# Fitting a nanobody to a DUF1929 domain-containing protein

A surface made largely of β-strands poses an awkward chemical problem. Charged, polar and hydrophobic side chains lie close together, and a binder must cover the greasy ones while offering partners to the polar groups it takes out of water. Here such a surface belongs to a DUF1929 domain-containing protein, and the binder is a 121-residue nanobody.

The target sequence, possibly a single domain of the protein: MISVLNFVELENRVVSVTYRNLMVKAKVVLVDRASGTQLADPVTTITSPMPVGSLRIRLPASVKPGTYFLMALNGHGDHVAKSAEFEIA

The starting nanobody: EVQLVESGGGVVQPGGSLRLSCAASGFTISDHTMSWVRQAPGKGPEWVSAISLGRGRTYYADSVKGRFTISRDNSKNTLYLQMNSLRPEDTALYYCAKDQDPDNERDKPISSQGTLVTVSS

Structure prediction before any mutation:
Amino acid sequence: MISVLNFVELENRVVSVTYRNLMVKAKVVLVDRASGTQLADPVTTITSPMPVGSLRIRLPASVKPGTYFLMALNGHGDHVAKSAEFEIA
Amino acid sequence: EVQLVESGGGVVQPGGSLRLSCAASGFTISDHTMSWVRQAPGKGPEWVSAISLGRGRTYYADSVKGRFTISRDNSKNTLYLQMNSLRPEDTALYYCAKDQDPDNERDKPISSQGTLVTVSS
Repeated sequence: MISVLNFVELENRVVSVTYRNLMVKAKVVLVDRASGTQLADPVTTITSPMPVGSLRIRLPASVKPGTYFLMALNGHGDHVAKSAEFEIA
Repeated sequence: EVQLVESGGGVVQPGGSLRLSCAASGFTISDHTMSWVRQAPGKGPEWVSAISLGRGRTYYADSVKGRFTISRDNSKNTLYLQMNSLRPEDTALYYCAKDQDPDNERDKPISSQGTLVTVSS
């Protein structure tokens, strides 16, 4: 079963995504494409018991403009899904 | 109490149409991203469609684009899925779901029990 994280939109510093095959407590992190640097804290954690759904993610105020993508981590810290890149203004 | 109650499932021939409804109570559907998810027999769940909060921008899985239409009626607090040009592979249990408000820790994602859609000749 392949894990998926799909970027949908960014509006008012809220990123909307859909996901498949991500379990409750899976972590979602934000990665700066240019530097490869991952923000230290996850931007959200999966809370739904269903392994599919949608998320709205409030971006931290400290996030600088640039190109980013999201990465999902399983309970072992493995990178299991990567979103398309998007611009943060 | 927050609830989602779906209806409209049934048996239909290939090429046919069905309209699913999902009535919400205990919250306002236009304040959330609402979605449809389906699970075919013996398979994992698949995201089908979503409608965003506020102005209601719509999104679809590639497998249903051009055939399915998500909509909502805010006066009835009800989410809809119009399914046209149905195929046998659309046979599944269909659920509606509410997302979690990212600014409210007490808000929880919920889903309905599901309504069966069977497409067979």

All structures and outcomes here are computed, not measured, and come from assessing the interface of predicted complexes. Numbering is sequential along each chain and follows no antibody scheme. Each step mutates the running best, initially the starting nanobody, and is compared with it.

## The binding loops around target R56

Step 1. Binder T33, in CDR1, only grazes target S54 and R56. What does T33→E do?

Prediction: The variant ranks worse and is dropped. A glutamate near an arginine suggests a salt bridge, but no reliable bound arrangement emerges to show one. Possibly the longer, charged side chain is hard to accommodate here.

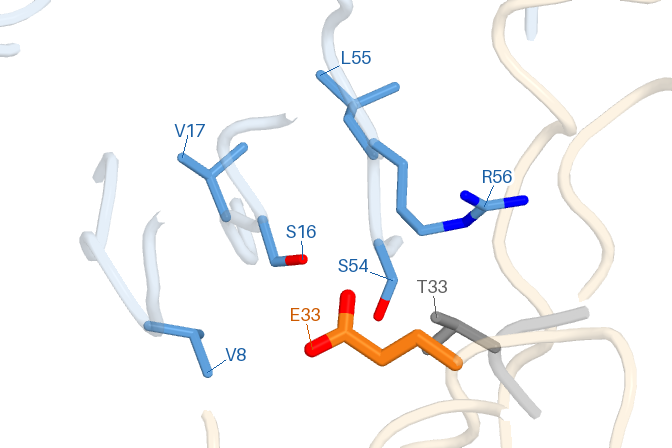
T33→E near target S54 and R56, with the old side chain gray, the new one orange and target residues blue. Dashes in these pictures mark polar contacts in a single prediction; the description keeps to bonds found in a majority of the models.

Step 2. Binder L53 in CDR2 rests against target R56, which binder D101 in CDR3 just brushes. How does L53→E/D101→E fare?

Prediction: It scores below the running best, which stays. One mutation replaces a hydrophobic contact with a charge, and the other lengthens an existing acid. The complex is too uncertain to interpret, and neither mutation can be blamed separately.

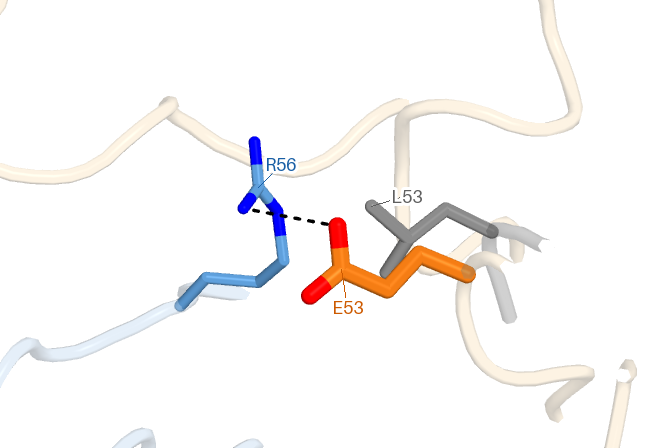
The L53→E mutation beside target R56.

Step 3. Binder D99, in CDR3, forms a salt bridge with target R56. What follows from D99→M?

Prediction: The mutation is predicted to be very harmful, so aspartate stays. Methionine has no charge to offer the arginine. Losing that pairing is the likely cause, though the variant cannot be placed on the target with confidence.

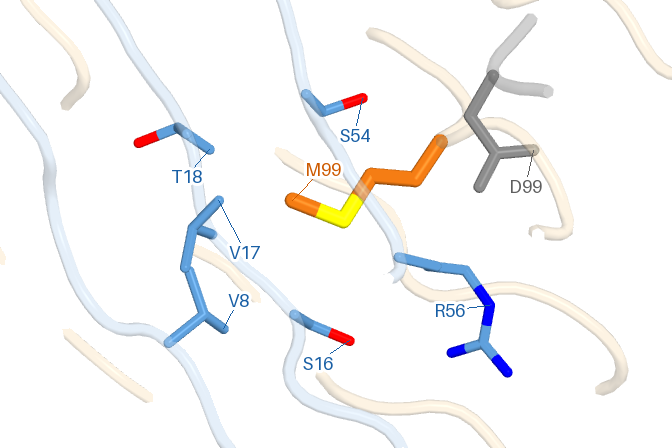
D99→M with target S16, T18, S54 and R56.

Step 4. What if the leucine in CDR2 becomes a neutral amide, L53→Q?

Prediction: The change is predicted to be harmless, ranking about the same, and is not carried forward. Glutamine leans on target R56 as leucine does, and the backbone of binder D31 gains a hydrogen bond to that arginine. In this arrangement, position 53 seems not to require a hydrophobic side chain.

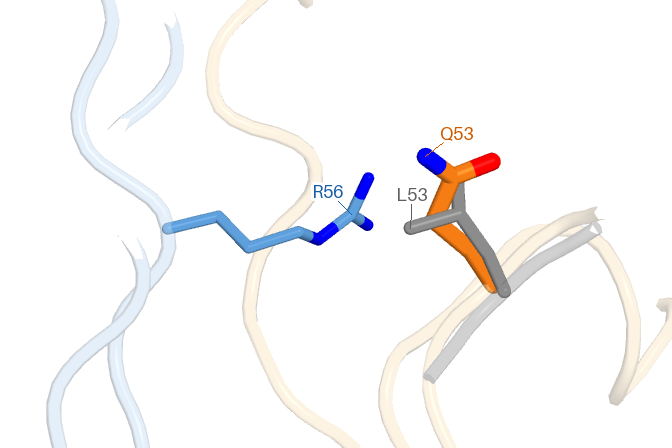
L53→Q next to target R56.

## CDR3 and the target strand from S54 to R56

Step 5. Binder Q100 makes a hydrogen bond to T47 in a target loop. How does the bulkier Q100→W compare?

Prediction: It ranks far better and becomes the running best. Tryptophan lies against target Y19, T47, S48 and L55 and hydrogen-bonds to Y19, while its backbone pairs with the backbone of target S54 and R56. The broad indole ring plausibly covers surface that glutamine cannot, helping to seat the loop along the strand.

The whole binder also shifts. Its S52 gains a hydrogen bond to target E9, and its Y59 one to the backbone of target V8. Binder L53 and P102 leave target R56, binder K98 brings a like charge near it, and binder D103 loses its salt bridge with target R58. The gain may therefore reflect the new pose as well as the ring.

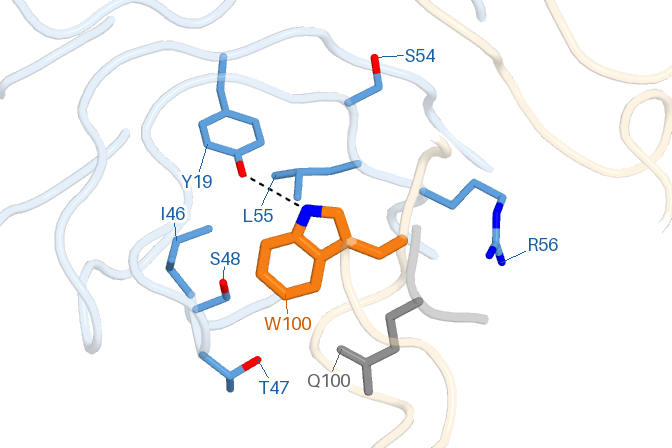
Q100→W among target Y19, T47, S48 and L55.

Step 6. In the shifted pose, binder D99 touches target S54 and R56 and keeps its salt bridge to the latter. What does D99→F do?

Prediction: It scores far below the running best and is discarded. No dependable pose results. Phenylalanine removes the negative charge and adds a rigid ring, and either could be costly beside the arginine.

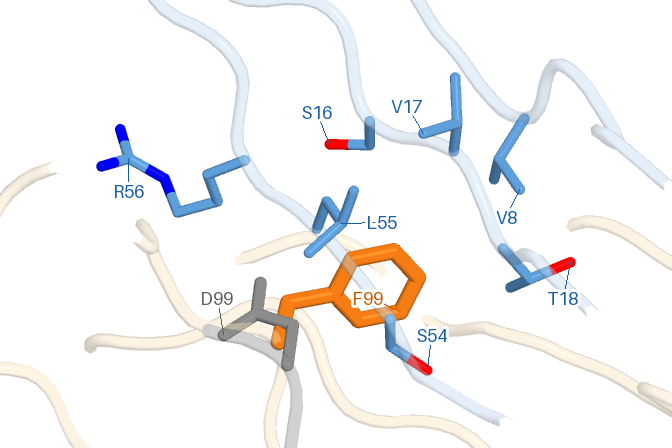
D99→F near target S16, S54, L55 and R56.

Step 7. Binder D101 now lies against target R56 and forms a salt bridge with target R58. How does D101→W rank?

Prediction: It ranks worse, and D101 is retained. The ring spreads over target V14, R56, I57 and R58, and new contacts appear elsewhere, including binder S111 against target M50. However, the salt bridge to R58 is gone, as is the one from binder D107 to target R56. Wider contact apparently does not repay the lost charge pairing on this basic patch.

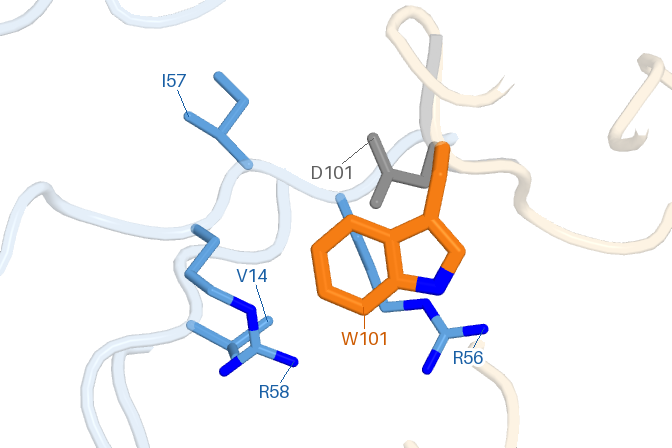
D101→W with target V14, R56, I57 and R58.

Step 8. D99→E keeps the binder's charge and adds a methylene group. What is its effect?

Prediction: It is predicted to be very harmful and is not kept. Glutamate preserves the contacts with target S54 and R56, salt bridge included, and adds a hydrogen bond to target S16. Binder K98 moves away from R56, and binder D107 loses its bridge to it. The extra length may disturb the charges around the arginine, but the contacts do not explain so large a drop.

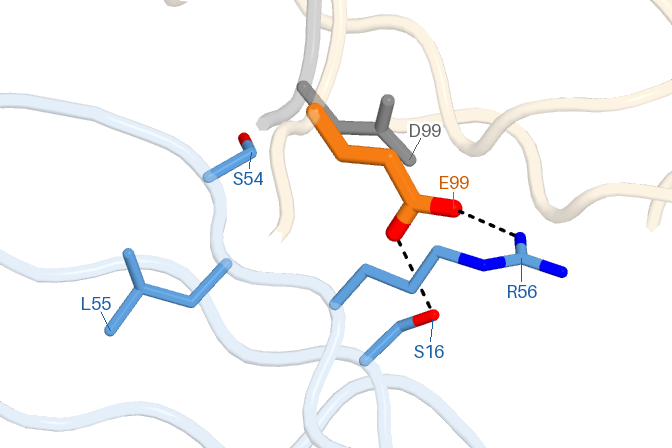
D99→E beside target S16, S54 and R56.

Step 9. What happens when the binder's indole gives way to an aliphatic side chain, W100→I?

Prediction: The variant ranks far worse, so tryptophan stays. There is no trustworthy complex to inspect. Isoleucine is hydrophobic but small and branched, and probably cannot span the surface from target Y19 to S48 and L55.

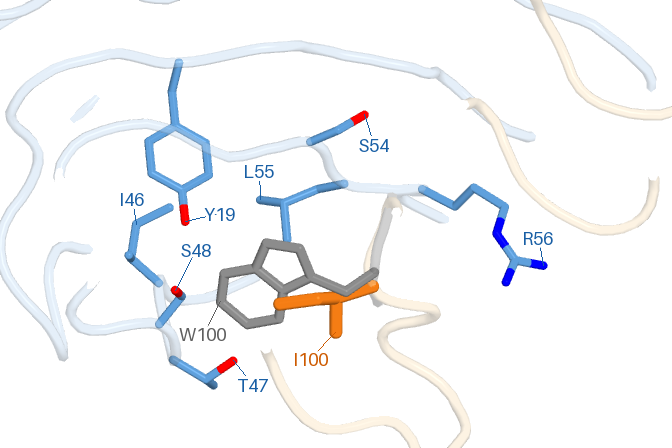
W100→I amid target Y19, T47, S48 and L55.

Step 10. Binder D103 touches target T44 and hydrogen-bonds to it. How does W100→K/D103→S compare?

Prediction: The pair scores far below the running best and is set aside. Lysine puts a flexible, charged chain in place of the ring, while serine shortens the partner of T44. With the pose unresolved, suspicion falls on the lost tryptophan, given step 9, but the two effects cannot be separated.

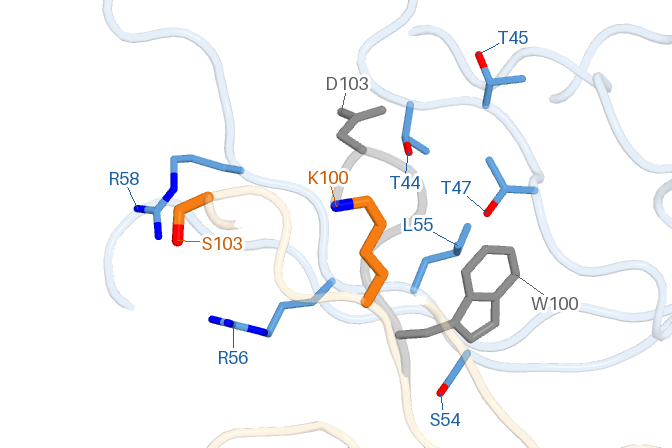
W100→K/D103→S with target T44, T47, L55 and R56.

Step 11. Binder P102 sits against target L55. What does the similarly sized P102→V do?

Prediction: It is predicted to be very harmful, and proline remains. Valine could in principle make a similar hydrophobic contact, yet no convincing pose is found. Proline's ring also restricts the backbone, so its role may include holding CDR3 in shape.

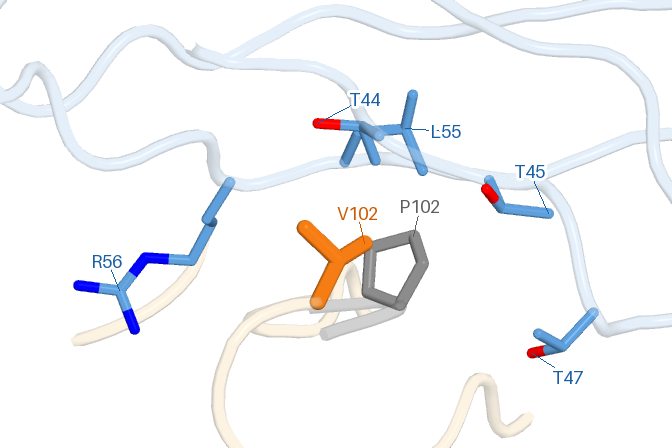
P102→V near target T44, T47 and L55.

Step 12. And a polar residue at the same position, P102→N?

Prediction: This ranks worse and is also left behind. Asparagine keeps the contact with target L55 and hydrogen-bonds to target T44 and T47 and the backbone of T45 and T47. Binder W100 settles against target G53 and S54, losing its hydrogen bond to Y19 and its contact with T47. These exchanges give no clear cause, though a loss of proline's rigidity would fit both substitutions.

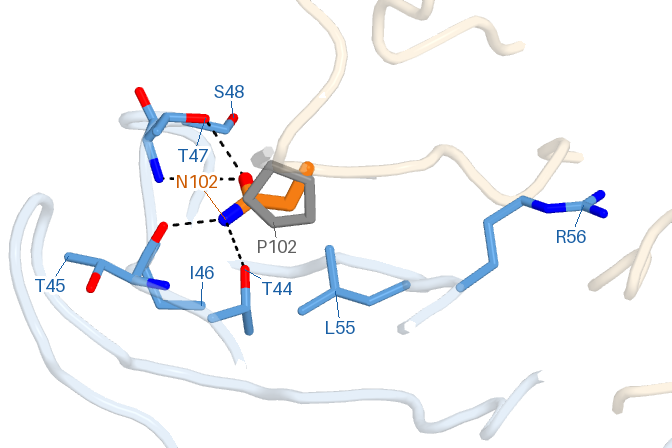
P102→N among target T44, T45, T47 and L55.

Step 13. Binder D99 and D107 both form salt bridges with target R56. What comes of D99→Y/D107→L?

Prediction: The variant scores far below the running best, so both aspartates stay. Neither replacement can balance the arginine's charge, and the binder's placement becomes uncertain. Since changing D99 alone is already very costly, this step says little about D107 itself.

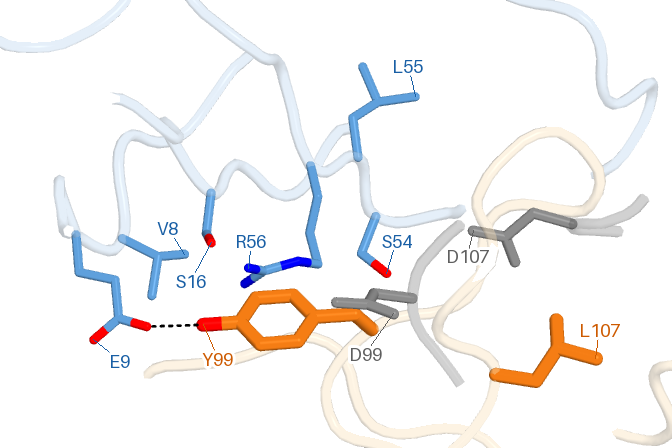
D99→Y/D107→L with target E9, S16, S54 and R56.

Step 14. What if the side chain at binder position 99 is removed altogether, D99→G?

Prediction: It ranks far worse and is rejected. Glycine makes only glancing contact with target S54, and target R56 loses its salt bridges to binder positions 99 and 107. Crowding alone therefore cannot account for the results at 99. Taken together, they suggest a need for both the charge and the short reach of aspartate.

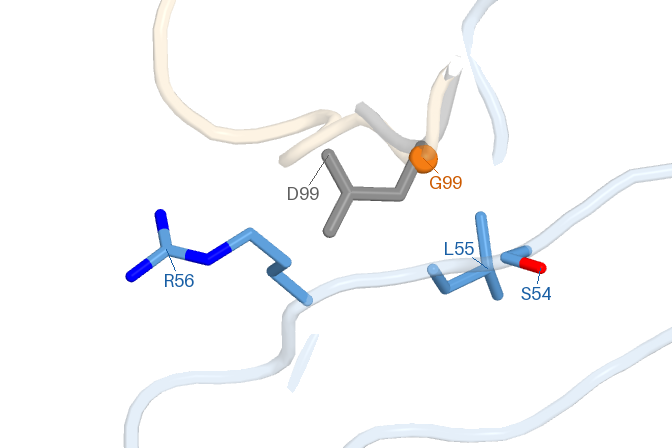
D99→G beside target S54, L55 and R56.

## The target strand bearing F7 and E9

Step 15. Binder Y59, at the far end of CDR2, contacts target V8 and hydrogen-bonds to its backbone. How does Y59→K fare?

Prediction: It is predicted to be helpful and joins W100 in the running best. Lysine gives up V8 and lies against target F7, where its methylene groups can plausibly meet the ring. Binder W47 also reaches F7, binder L53 meets target E11, and the backbone of binder D31 hydrogen-bonds to target R56. Binder K98 moves its like charge away from R56, while W100 loses touch with target T47. The benefit may lie in this wider resettling.

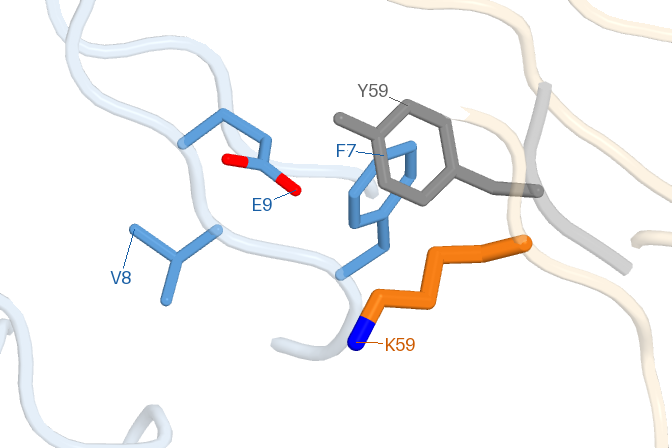
Y59→K with target F7, V8 and E9.

Step 16. Binder T33 now hydrogen-bonds to target S16, and binder R57 in CDR2 forms a salt bridge with target E9. What does T33→Y/R57→N do?

Prediction: It scores above the running best, and both mutations are carried forward. Tyrosine covers target F7, E9, S16 and T18, a mixed patch that seems suited to a ring with a polar tip. Asparagine stays against E9, with a hydrogen bond in place of the salt bridge.

In the binder's framework, W47 gains contact with target N6 and a hydrogen bond to the backbone of target Y19. Binder P45 leaves target P51, and its backbone hydrogen-bonds to target R20. Hydrogen bonds from binder H32 to target R56 and from binder W100 to target Y19 disappear. Neither mutation is tested alone, so the credit belongs to the pair.

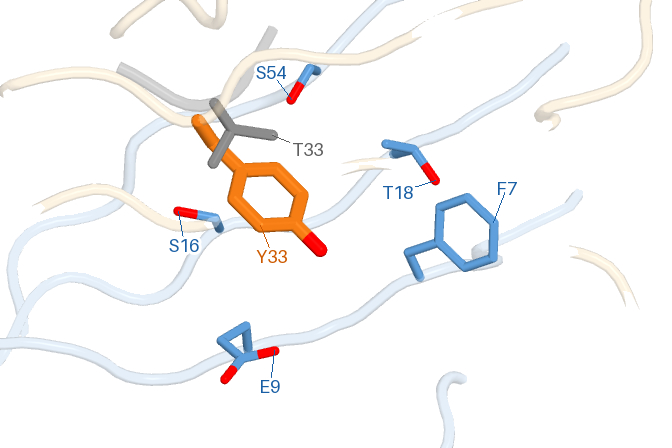
The T33→Y mutation with target F7, E9, S16 and T18.

## CDR3 and CDR2 across the site

Step 17. Binder W100 now rests on target T47, S48 and L55, with its backbone still paired to S54 and R56. How does W100→P rank?

Prediction: It ranks far worse, and the running best stands. No pose is reliable, but chemistry suggests a double cost. Proline removes the broad ring, and it lacks the amide hydrogen that a backbone donates when pairing with a strand.

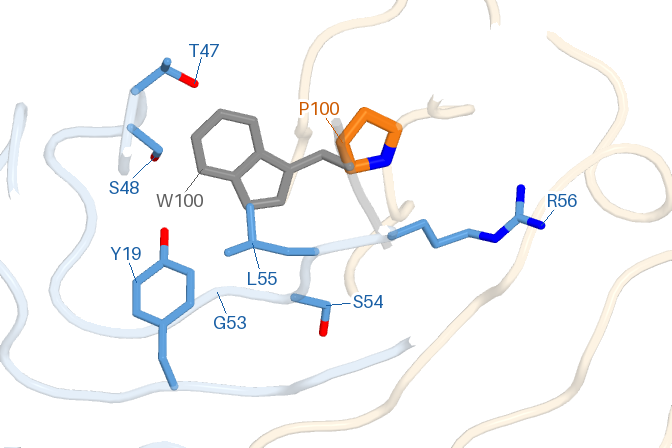
W100→P near target T47, S48, S54, L55 and R56.

Step 18. Binder L53 lies against target E11 and V14. What is the effect of L53→R/W100→R?

Prediction: The pair is predicted to be very harmful and is dropped. Arginine at 53 could in principle pair with E11, whereas at 100 it replaces the indole with a positive charge near target R56. No credible complex shows either event. The outcome matches the other losses of W100 and leaves the effect of L53→R unknown.

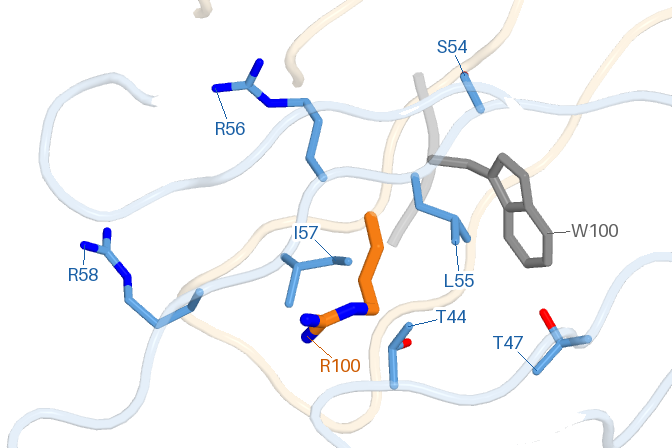
The W100→R mutation with target T47, L55, R56 and R58.

Step 19. Binder S52, in CDR2, touches target E9. What does S52→R do?

Prediction: It scores far below the running best, so serine stays. Despite the opposite charges, the binder finds no well-defined placement. Binder Y33 and N57 already contact E9, and there may be no room for so long a side chain.

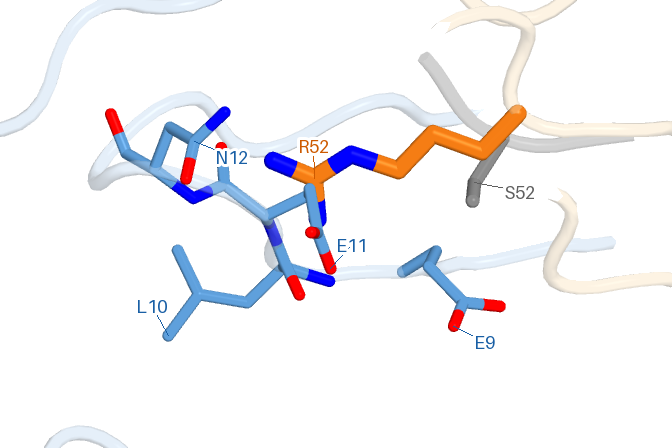
S52→R, laid onto the earlier design's pose, with target E9, L10, E11 and N12.

## The whole interface

The best design overall comes from step 16. It carries T33→Y/R57→N/Y59→K/Q100→W, ranks far better than the starting nanobody and has a confidently predicted interface.

Its sequence: EVQLVESGGGVVQPGGSLRLSCAASGFTISDHYMSWVRQAPGKGPEWVSAISLGRGNTKYADSVKGRFTISRDNSKNTLYLQMNSLRPEDTALYYCAKDWDPDNERDKPISSQGTLVTVSS

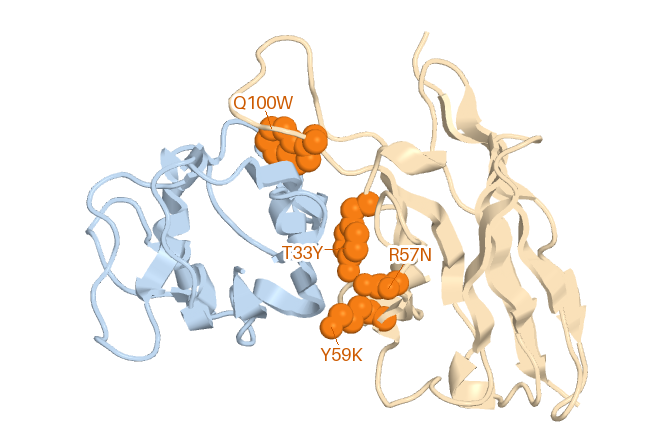
The final complex, with the target pale blue, the binder pale orange and side chains that differ from the start as orange spheres.

The predictions favor a binder anchored by CDR3 along the target strand from S54 to R56. Binder position 99 calls for aspartate, paired with target R56, and even glutamate is a poor substitute. Position 100 calls for tryptophan, with its ring over target T47, S48 and L55 and its backbone bonded to the strand. Aspartate is preferred to tryptophan at 101, and proline to valine or asparagine at 102.

Around target F7 and E9, the predictions favor lysine at binder position 59, tyrosine at 33 together with asparagine at 57, and the small serine at 52. Binder W47 adds broad framework contact, and binder R55 pairs with target E11.

They disfavor replacing binder D99 or W100, giving up the proline at 102, and introducing a long charged side chain, as at 33 or 52, merely because an opposite charge is nearby. On this target, extra contacts appear to be a poor trade when they cost the shape of CDR3 or the charge pairing around target R56.